# Fitting a minibinder to a hemerythrin-like domain

A phenylalanine, the second of an adjacent pair, stands out on the helical face of this hemerythrin-like domain-containing protein from Cupriavidus. Small hydrophobic residues and polar side chains lie along the same face, which was the site for a 63-residue minibinder. All structures and binding outcomes here were computed, not measured.

Target sequence: MANEMNNTITDWHNDHLYFAHLLDLLQNQIGAFFEGRHPNYRLIAKIVEYMCDYGDRIHHPREDVAFSLLVKRDPDIQLVVNRLLQEHLVIAETSAQLLDHFKGAEWDVITPRDVLVAQAAVYLAYYRNHLSSEEKLVMPRTGEMLTAEDWAKVGAAVVPESVHPVCGISLQEHFATLRKQIHDEEQLDR

Starting binder: DDFDDFGFDDDDVDELLRLLVPLAVAMRRFRSSDGGDPSSDDRERLRDIAKKIYEFLLRVQRR

Here is the predicted structure of the unmutated complex.
Amino acid sequence: MANEMNNTITDWHNDHLYFAHLLDLLQNQIGAFFEGRHPNYRLIAKIVEYMCDYGDRIHHPREDVAFSLLVKRDPDIQLVVNRLLQEHLVIAETSAQLLDHFKGAEWDVITPRDVLVAQAAVYLAYYRNHLSSEEKLVMPRTGEMLTAEDWAKVGAAVVPESVHPVCGISLQEHFATLRKQIHDEEQLDR
Amino acid sequence: DDFDDFGFDDDDVDELLRLLVPLAVAMRRFRSSDGGDPSSDDRERLRDIAKKIYEFLLRVQRR
């Protein structure tokens, strides 16, 4: 019970470490654009797809439940939690906008590279500050104060065994595939 | 810790917000075009704003 609750916070910390790695890769591609090199737009697209499909649809909804339950146990953190939950909405809207640049029929023709890079830079800045806030201000307290019943509610926040609407495979298989594709693209870019 | 350098102070937030307003205006001009292609001036403005945001990111990271 207690070990399972600590494992969830550890899992989220590990998610944040991977997000931070993806944000570093994204910054390198923004840098490439301004240095006159061509960014790896396939890598950027896969990063955004992972952040949208896993970050916005799996990771954040579980945090939303946990942090809302934390407020009930520690009301003094209400304003911080309100900010973080609102930041999840902003992040989701921003990642959806980025992802739309890759879903157009001819995304090089429809969306200029300057627009893509500007939106990616904003996304990167906003997300880094968001991760710092969660790690420093709420995650330790959440791990200390949530009960086993609270963690059961967190675990139920996302529909288990969901199938990706396009790929027709399990969500876990989809995410493992994306992580592998990102890793492979990273190696080719080197 | 990997996250110690990620946070913004109030001046960082203010600087980012000052960059986002011109960006939003430039983006709106691009998306409201019937032809879909921004002018060369609009593209140059977008690139300039994007570069300022990138330079902001570099400054925050170096602290």

The binder met the target with an N-terminal loop and two helices. Each design was built on, and compared with, the best so far, called the template. Substituted residues are always the binder's, and their partners are the target's.

Design 1. Asp2→Glu + Leu46→Met + Phe56→Tyr + Leu58→Ile. Loop residue Asp2 lay against target Leu17. In helix 2, Leu46 grazed Asp114 and Val115, Phe56 grazed Ala125, and Leu58 grazed Gln27. Binding-wise, the variant was predicted to be impaired. Glu2 kept Leu17 and Met46 settled against Val115, while Tyr56 had no lasting partner. These small shifts did not explain the loss.

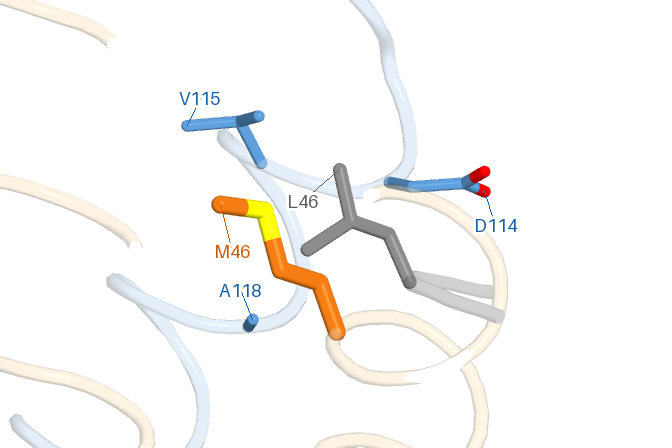
Leu46→Met near target Asp114, Val115 and Ala118, with the old side chain gray, the new one orange and target residues blue. Throughout, dashed lines are the polar contacts of just the one model drawn; the discussion ignores those that don't recur across predictions.

Design 2. Asp1→Lys + Phe3→Trp + Phe6→Ile + Met27→Tyr. Asp1 brushed target His13, Phe3 covered His13, His16, Leu17, Leu131 and Glu135, and Phe6 touched Ala20, Arg128 and Leu131. Met27, in helix 1, met Gln119. Carrying these substitutions, the binder formed a modelled interaction that roughly matched the template's. Trp3 added Ala20 and a backbone hydrogen bond to Ser132, Ile6 kept only Arg128, and Tyr27 moved to Val115. Gains and losses may have cancelled.

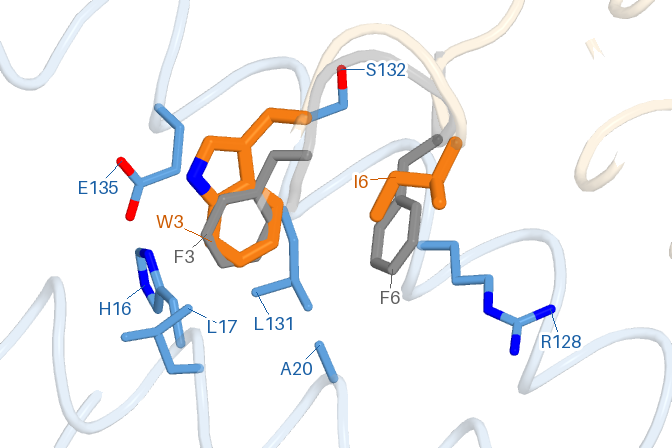
Phe3→Trp + Phe6→Ile among target His16, Leu17, Ala20, Arg128, Leu131 and Ser132.

Design 3. Phe6→Leu + Leu46→Glu + Ala50→Leu + Tyr54→Ile. Phe6 and Leu46 had their original partners, while in helix 2 Ala50 sat against target Ala118 and Tyr54 covered Ile30, Gly31 and Phe34. The predicted binding call was a large loss. The binder could not be placed reliably. Glutamate near Asp114 may have been repelled, or leucine may have crowded Ala118, but neither was tested alone.

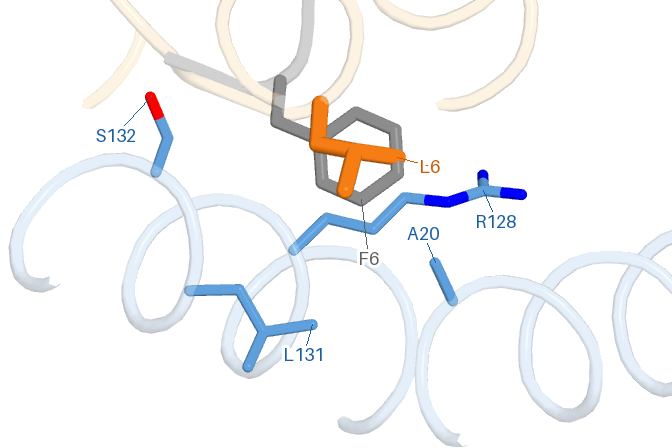
Phe6→Leu beside target Ala20, Arg128, Leu131 and Ser132.

Design 4. Leu23→Val. This helix 1 leucine rested on target Val122. Modelled in complex, the variant was seemingly no different as a binder. Valine still reached Val122, suggesting that a shorter hydrophobic side chain sufficed. The starting binder remained the template.

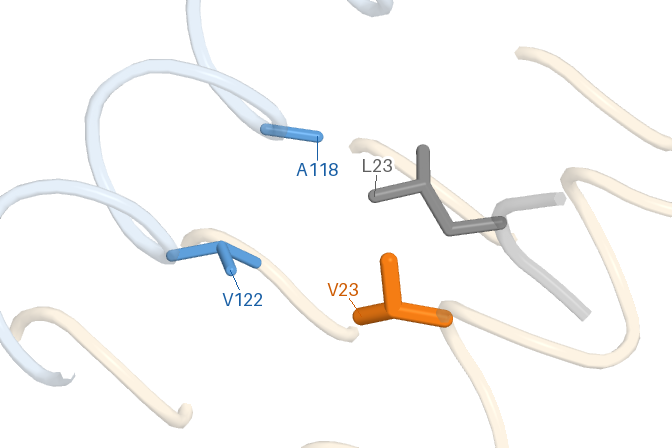
Leu23→Val facing target Ala118 and Val122.

Design 5. Val13→Thr. Val13, in helix 1, had no regular partner. The predicted effect on binding was favorable. Threonine is about valine's size but carries a hydroxyl, and it hydrogen-bonded to target Asn129, a likely source of the gain. The loop also shifted, bringing binder Phe6 onto His16 and Glu135. This became the template.

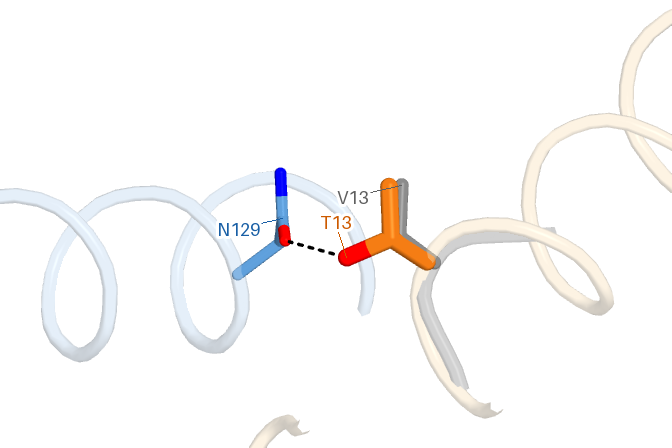
Val13→Thr at target Asn129, with the old binder overlaid on the new pose.

Design 6. Phe3→Leu + Ala50→Pro + Lys51→Arg + Ile53→His. Phe3 now touched target Pro140. Along helix 2, Ala50 met Ala118, Lys51 lay against Phe34, and Ile53 met Ala121. The computed call had binding sharply down, and no dependable complex emerged. Proline may have disrupted the helix, and polar histidine may have suited Ala121 poorly, though their effects could not be separated.

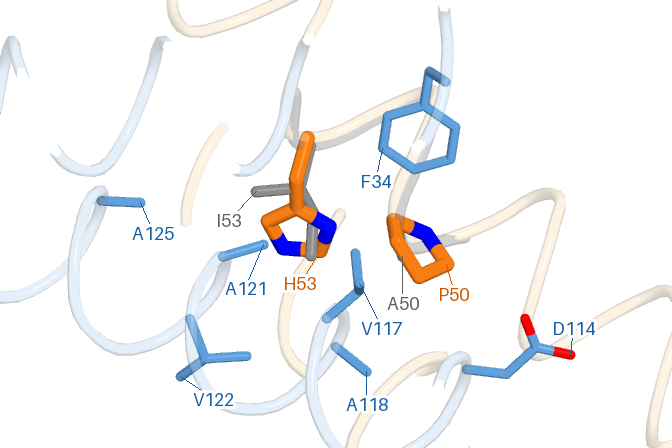
Ala50→Pro + Ile53→His opposite target Val117, Ala118, Ala121 and Val122.

Design 7. Phe3→Asp + Gly7→Asp + Phe8→Pro + Tyr54→Leu. Phe3 touched target Pro140 and Gly7 had no stable partner. Phe8, also in the loop, lay on Arg128 and Asn129 with a backbone hydrogen bond to Ser132, and Tyr54 spanned Gln27, Ile30, Gly31 and Phe34. Predicted binding was severely impaired, and the binder's position was uncertain. Removing aromatic rings from both the loop and helix 2 probably sacrificed too much packing.

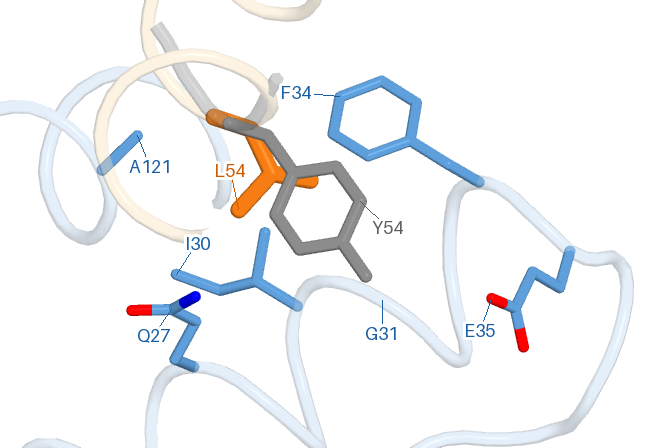
Tyr54→Leu near target Gln27, Ile30, Gly31 and Phe34, with the variant overlaid on the earlier design's pose.

Design 8. Phe8→Leu + Leu23→Gln + Phe30→Tyr + Leu58→Phe. Phe8 held target Arg128, Asn129 and Ser132, Leu23 met Val122, Phe30 in helix 1 covered Pro112 and Val115, and Leu58 skimmed Gln27. The modelled interaction was far weaker than the template's. Leu8 lost Arg128 and Ser132, its backbone bonding to Lys136 instead, and binder Thr13 lost its hydrogen bond to Asn129. Gln23 put a polar amide against greasy Val122. Either the loop change or that mismatch could have contributed.

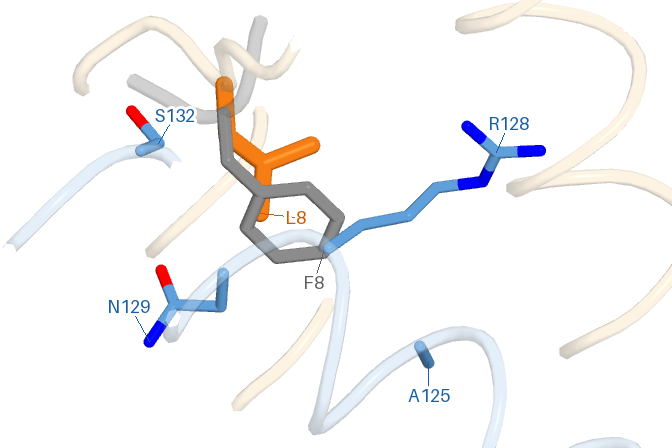
Phe8→Leu beside target Ala125, Arg128, Asn129 and Ser132.

Design 9. Asp5→Pro. This loop aspartate made no persistent contact. The predicted binding call was a gain. Pro5 only brushed target Leu17 and Ala20, but binder Phe6 gave up Ala20 and gained a backbone hydrogen bond to Ser132. Proline restricts the backbone, so it may have held the loop in a useful shape. It joined Thr13 in the template.

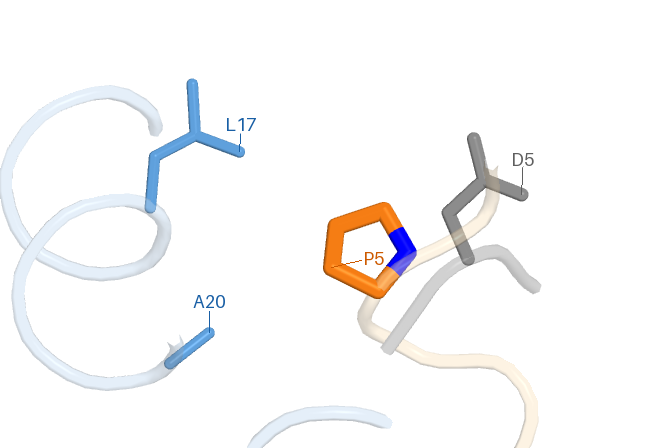
Asp5→Pro near target Leu17 and Ala20.

Design 10. Gly7→Asp + Leu17→Phe + Phe30→Tyr + Glu44→Gln. Gly7 grazed target Lys136, and Phe30 covered Pro112 and Val115. The binder's Leu17 in helix 1 and Glu44 in helix 2 had no regular partners. In the model, the variant was seemingly a stronger binder. Asp7 still only grazed Lys136, Tyr30 kept just Val115, and Phe17 and Gln44 stayed off the target, so contacts did not account for the gain. All four were carried forward. Asp7 and Tyr30 had each appeared in a much poorer design, a reminder that a group's result says little about one member.

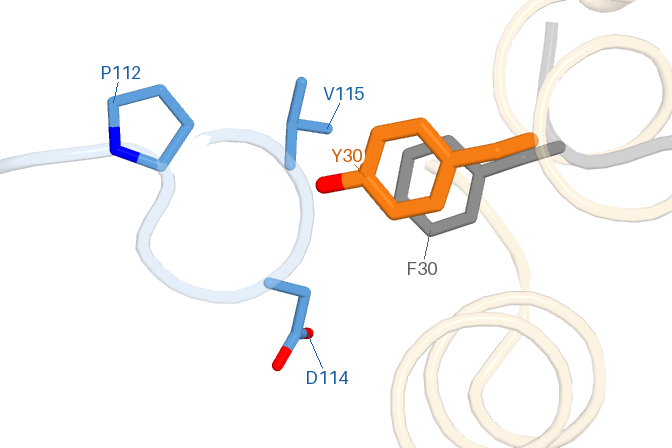
Phe30→Tyr beside target Pro112, Asp114 and Val115.

Design 11. Leu16→Thr. Leu16, in helix 1, lay across target Ala125 and Asn129. The computed effect on binding was detrimental. Threonine kept Ala125 but lost Asn129, and new contacts elsewhere did not compensate. The position seemed to need leucine's reach and hydrophobic bulk.

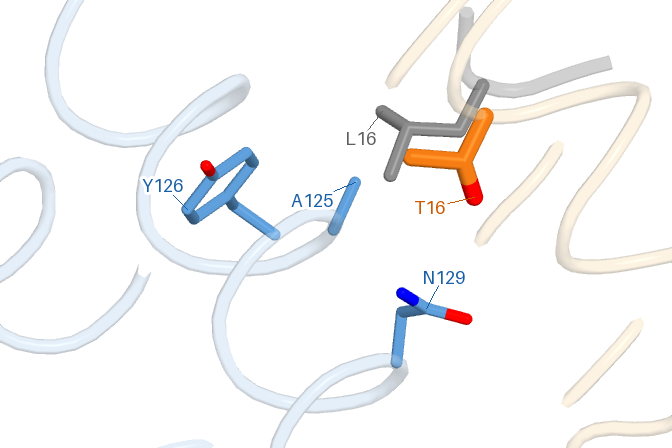
Leu16→Thr facing target Ala125, Tyr126 and Asn129.

Design 12. Asp34→Gly + Tyr54→Leu + Leu58→Lys + Gln61→Asp. Asp34, in the connecting loop, had no fixed partner. Tyr54 spanned target Gln27, Ile30, Gly31 and Phe34, Leu58 skimmed Gln27, and Gln61, late in helix 2, hydrogen-bonded to it. Predicted binding was down. Leu54 kept only Ile30 and Phe34. Asp61 traded the hydrogen bond for a salt bridge with Arg128, but sat near the negative Asp24, which may have outweighed the benefit.

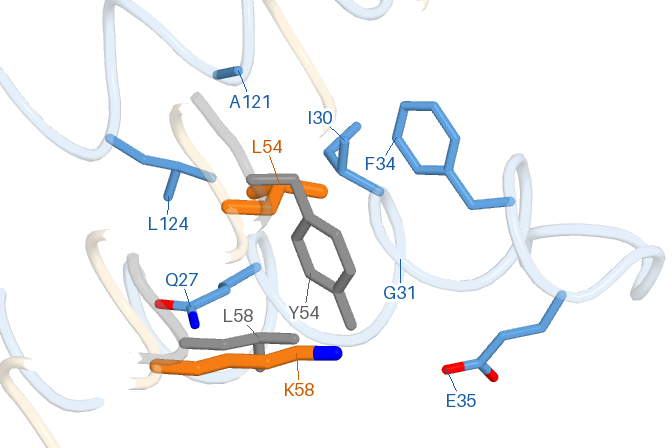
Tyr54→Leu + Leu58→Lys near target Gln27, Ile30, Gly31 and Phe34.

Design 13. Asp41→Arg. This helix 2 aspartate had no lasting contact with the target. Binding-wise, the variant was predicted to be essentially unchanged. Arginine found no partner either, probably why reversing the charge mattered little. It was not kept.

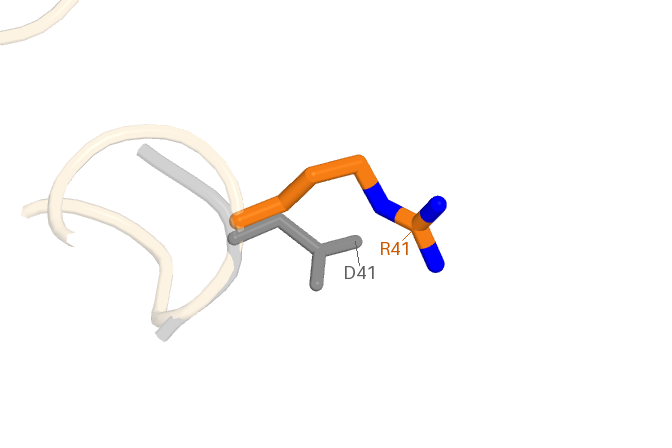
Asp41→Arg, with no target residue close enough to draw.

Design 14. Tyr30→Trp. Tyr30 rested on target Val115. With tryptophan there, the modelled interaction was weaker than the template's. Trp30 kept Val115, while binder Leu46 lost Asp114 and other contacts formed elsewhere. The larger ring may have nudged the helices out of their best fit.

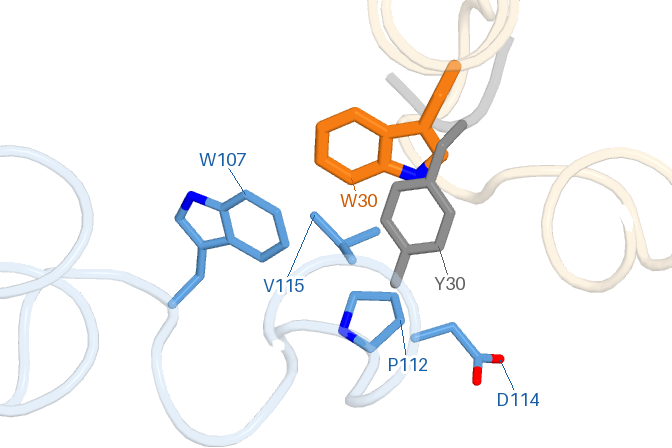
Tyr30→Trp near target Trp107, Pro112, Asp114 and Val115.

Design 15. Tyr54→His. Tyr54 covered target Gln27, Ile30, Gly31 and Phe34. The predicted binding call was no appreciable change. Histidine kept Ile30 and Phe34, and the backbone of binder Leu57 gained a hydrogen bond to Gln27, perhaps offsetting the smaller footprint. Leu54 had kept the same partners in design 12, so that loss may have owed more to its other substitutions. The template retained tyrosine.

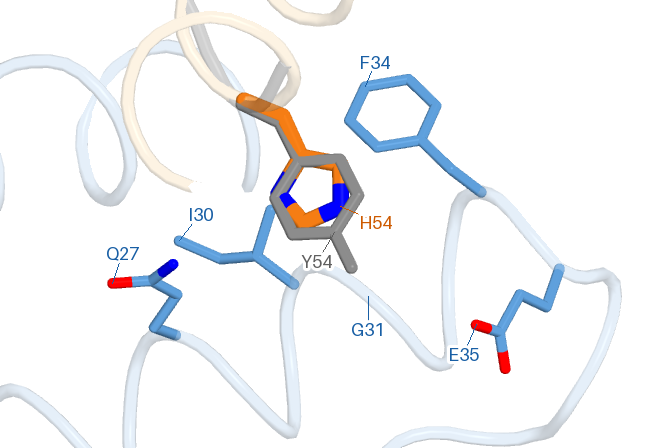
Tyr54→His beside target Gln27, Ile30, Gly31 and Phe34.

The best overall was design 10, carrying Asp5→Pro + Gly7→Asp + Val13→Thr + Leu17→Phe + Phe30→Tyr + Glu44→Gln. It was predicted to bind far better than the starting binder, with a confidently modelled interface.

Final binder: DDFDPFDFDDDDTDELFRLLVPLAVAMRRYRSSDGGDPSSDDRQRLRDIAKKIYEFLLRVQRR

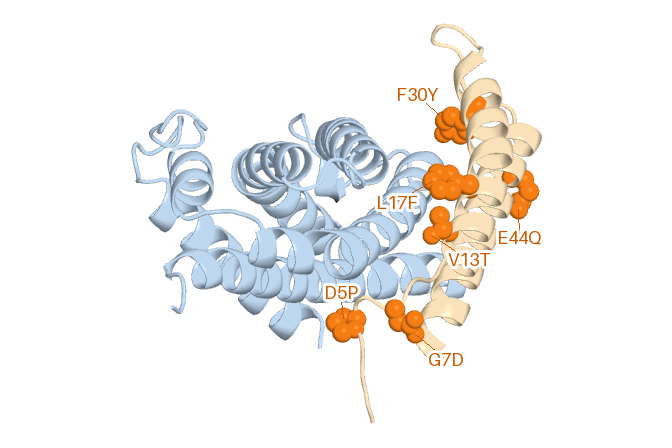
The final complex, with the target pale blue, the binder pale orange and side chains that differ from the start as orange spheres.

For this target, the predictions favored a loop with proline at position 5 and aromatic side chains lying on the surface: Phe6 over target His13, His16, Leu17, Leu131 and Glu135, and Phe8 over Arg128 and Asn129, both with backbone bonds to Ser132. Helix 1 did best with a small hydrogen-bonding residue at 13 for Asn129, leucine at 16 for Ala125 and Asn129, leucine or valine at 23 for Val122, and a ring smaller than tryptophan at 30 for Val115.

In helix 2, the favored design laid hydrophobic Leu46, Ala50, Ile53 and Leu57 along the target from Val115 to Ala125. Arg47 paired with Asp114, Gln61 bonded to Gln27, and Lys51 and the ring at 54, where tyrosine or histidine served, met the target's Phe34.

The predictions argued against threonine at 16 and tryptophan at 30. More tentatively, since these came only in groups, they disfavored replacing Phe8, putting bulk or proline at 50, making 23 or 53 polar, and placing acidic side chains near target Asp24 or Asp114.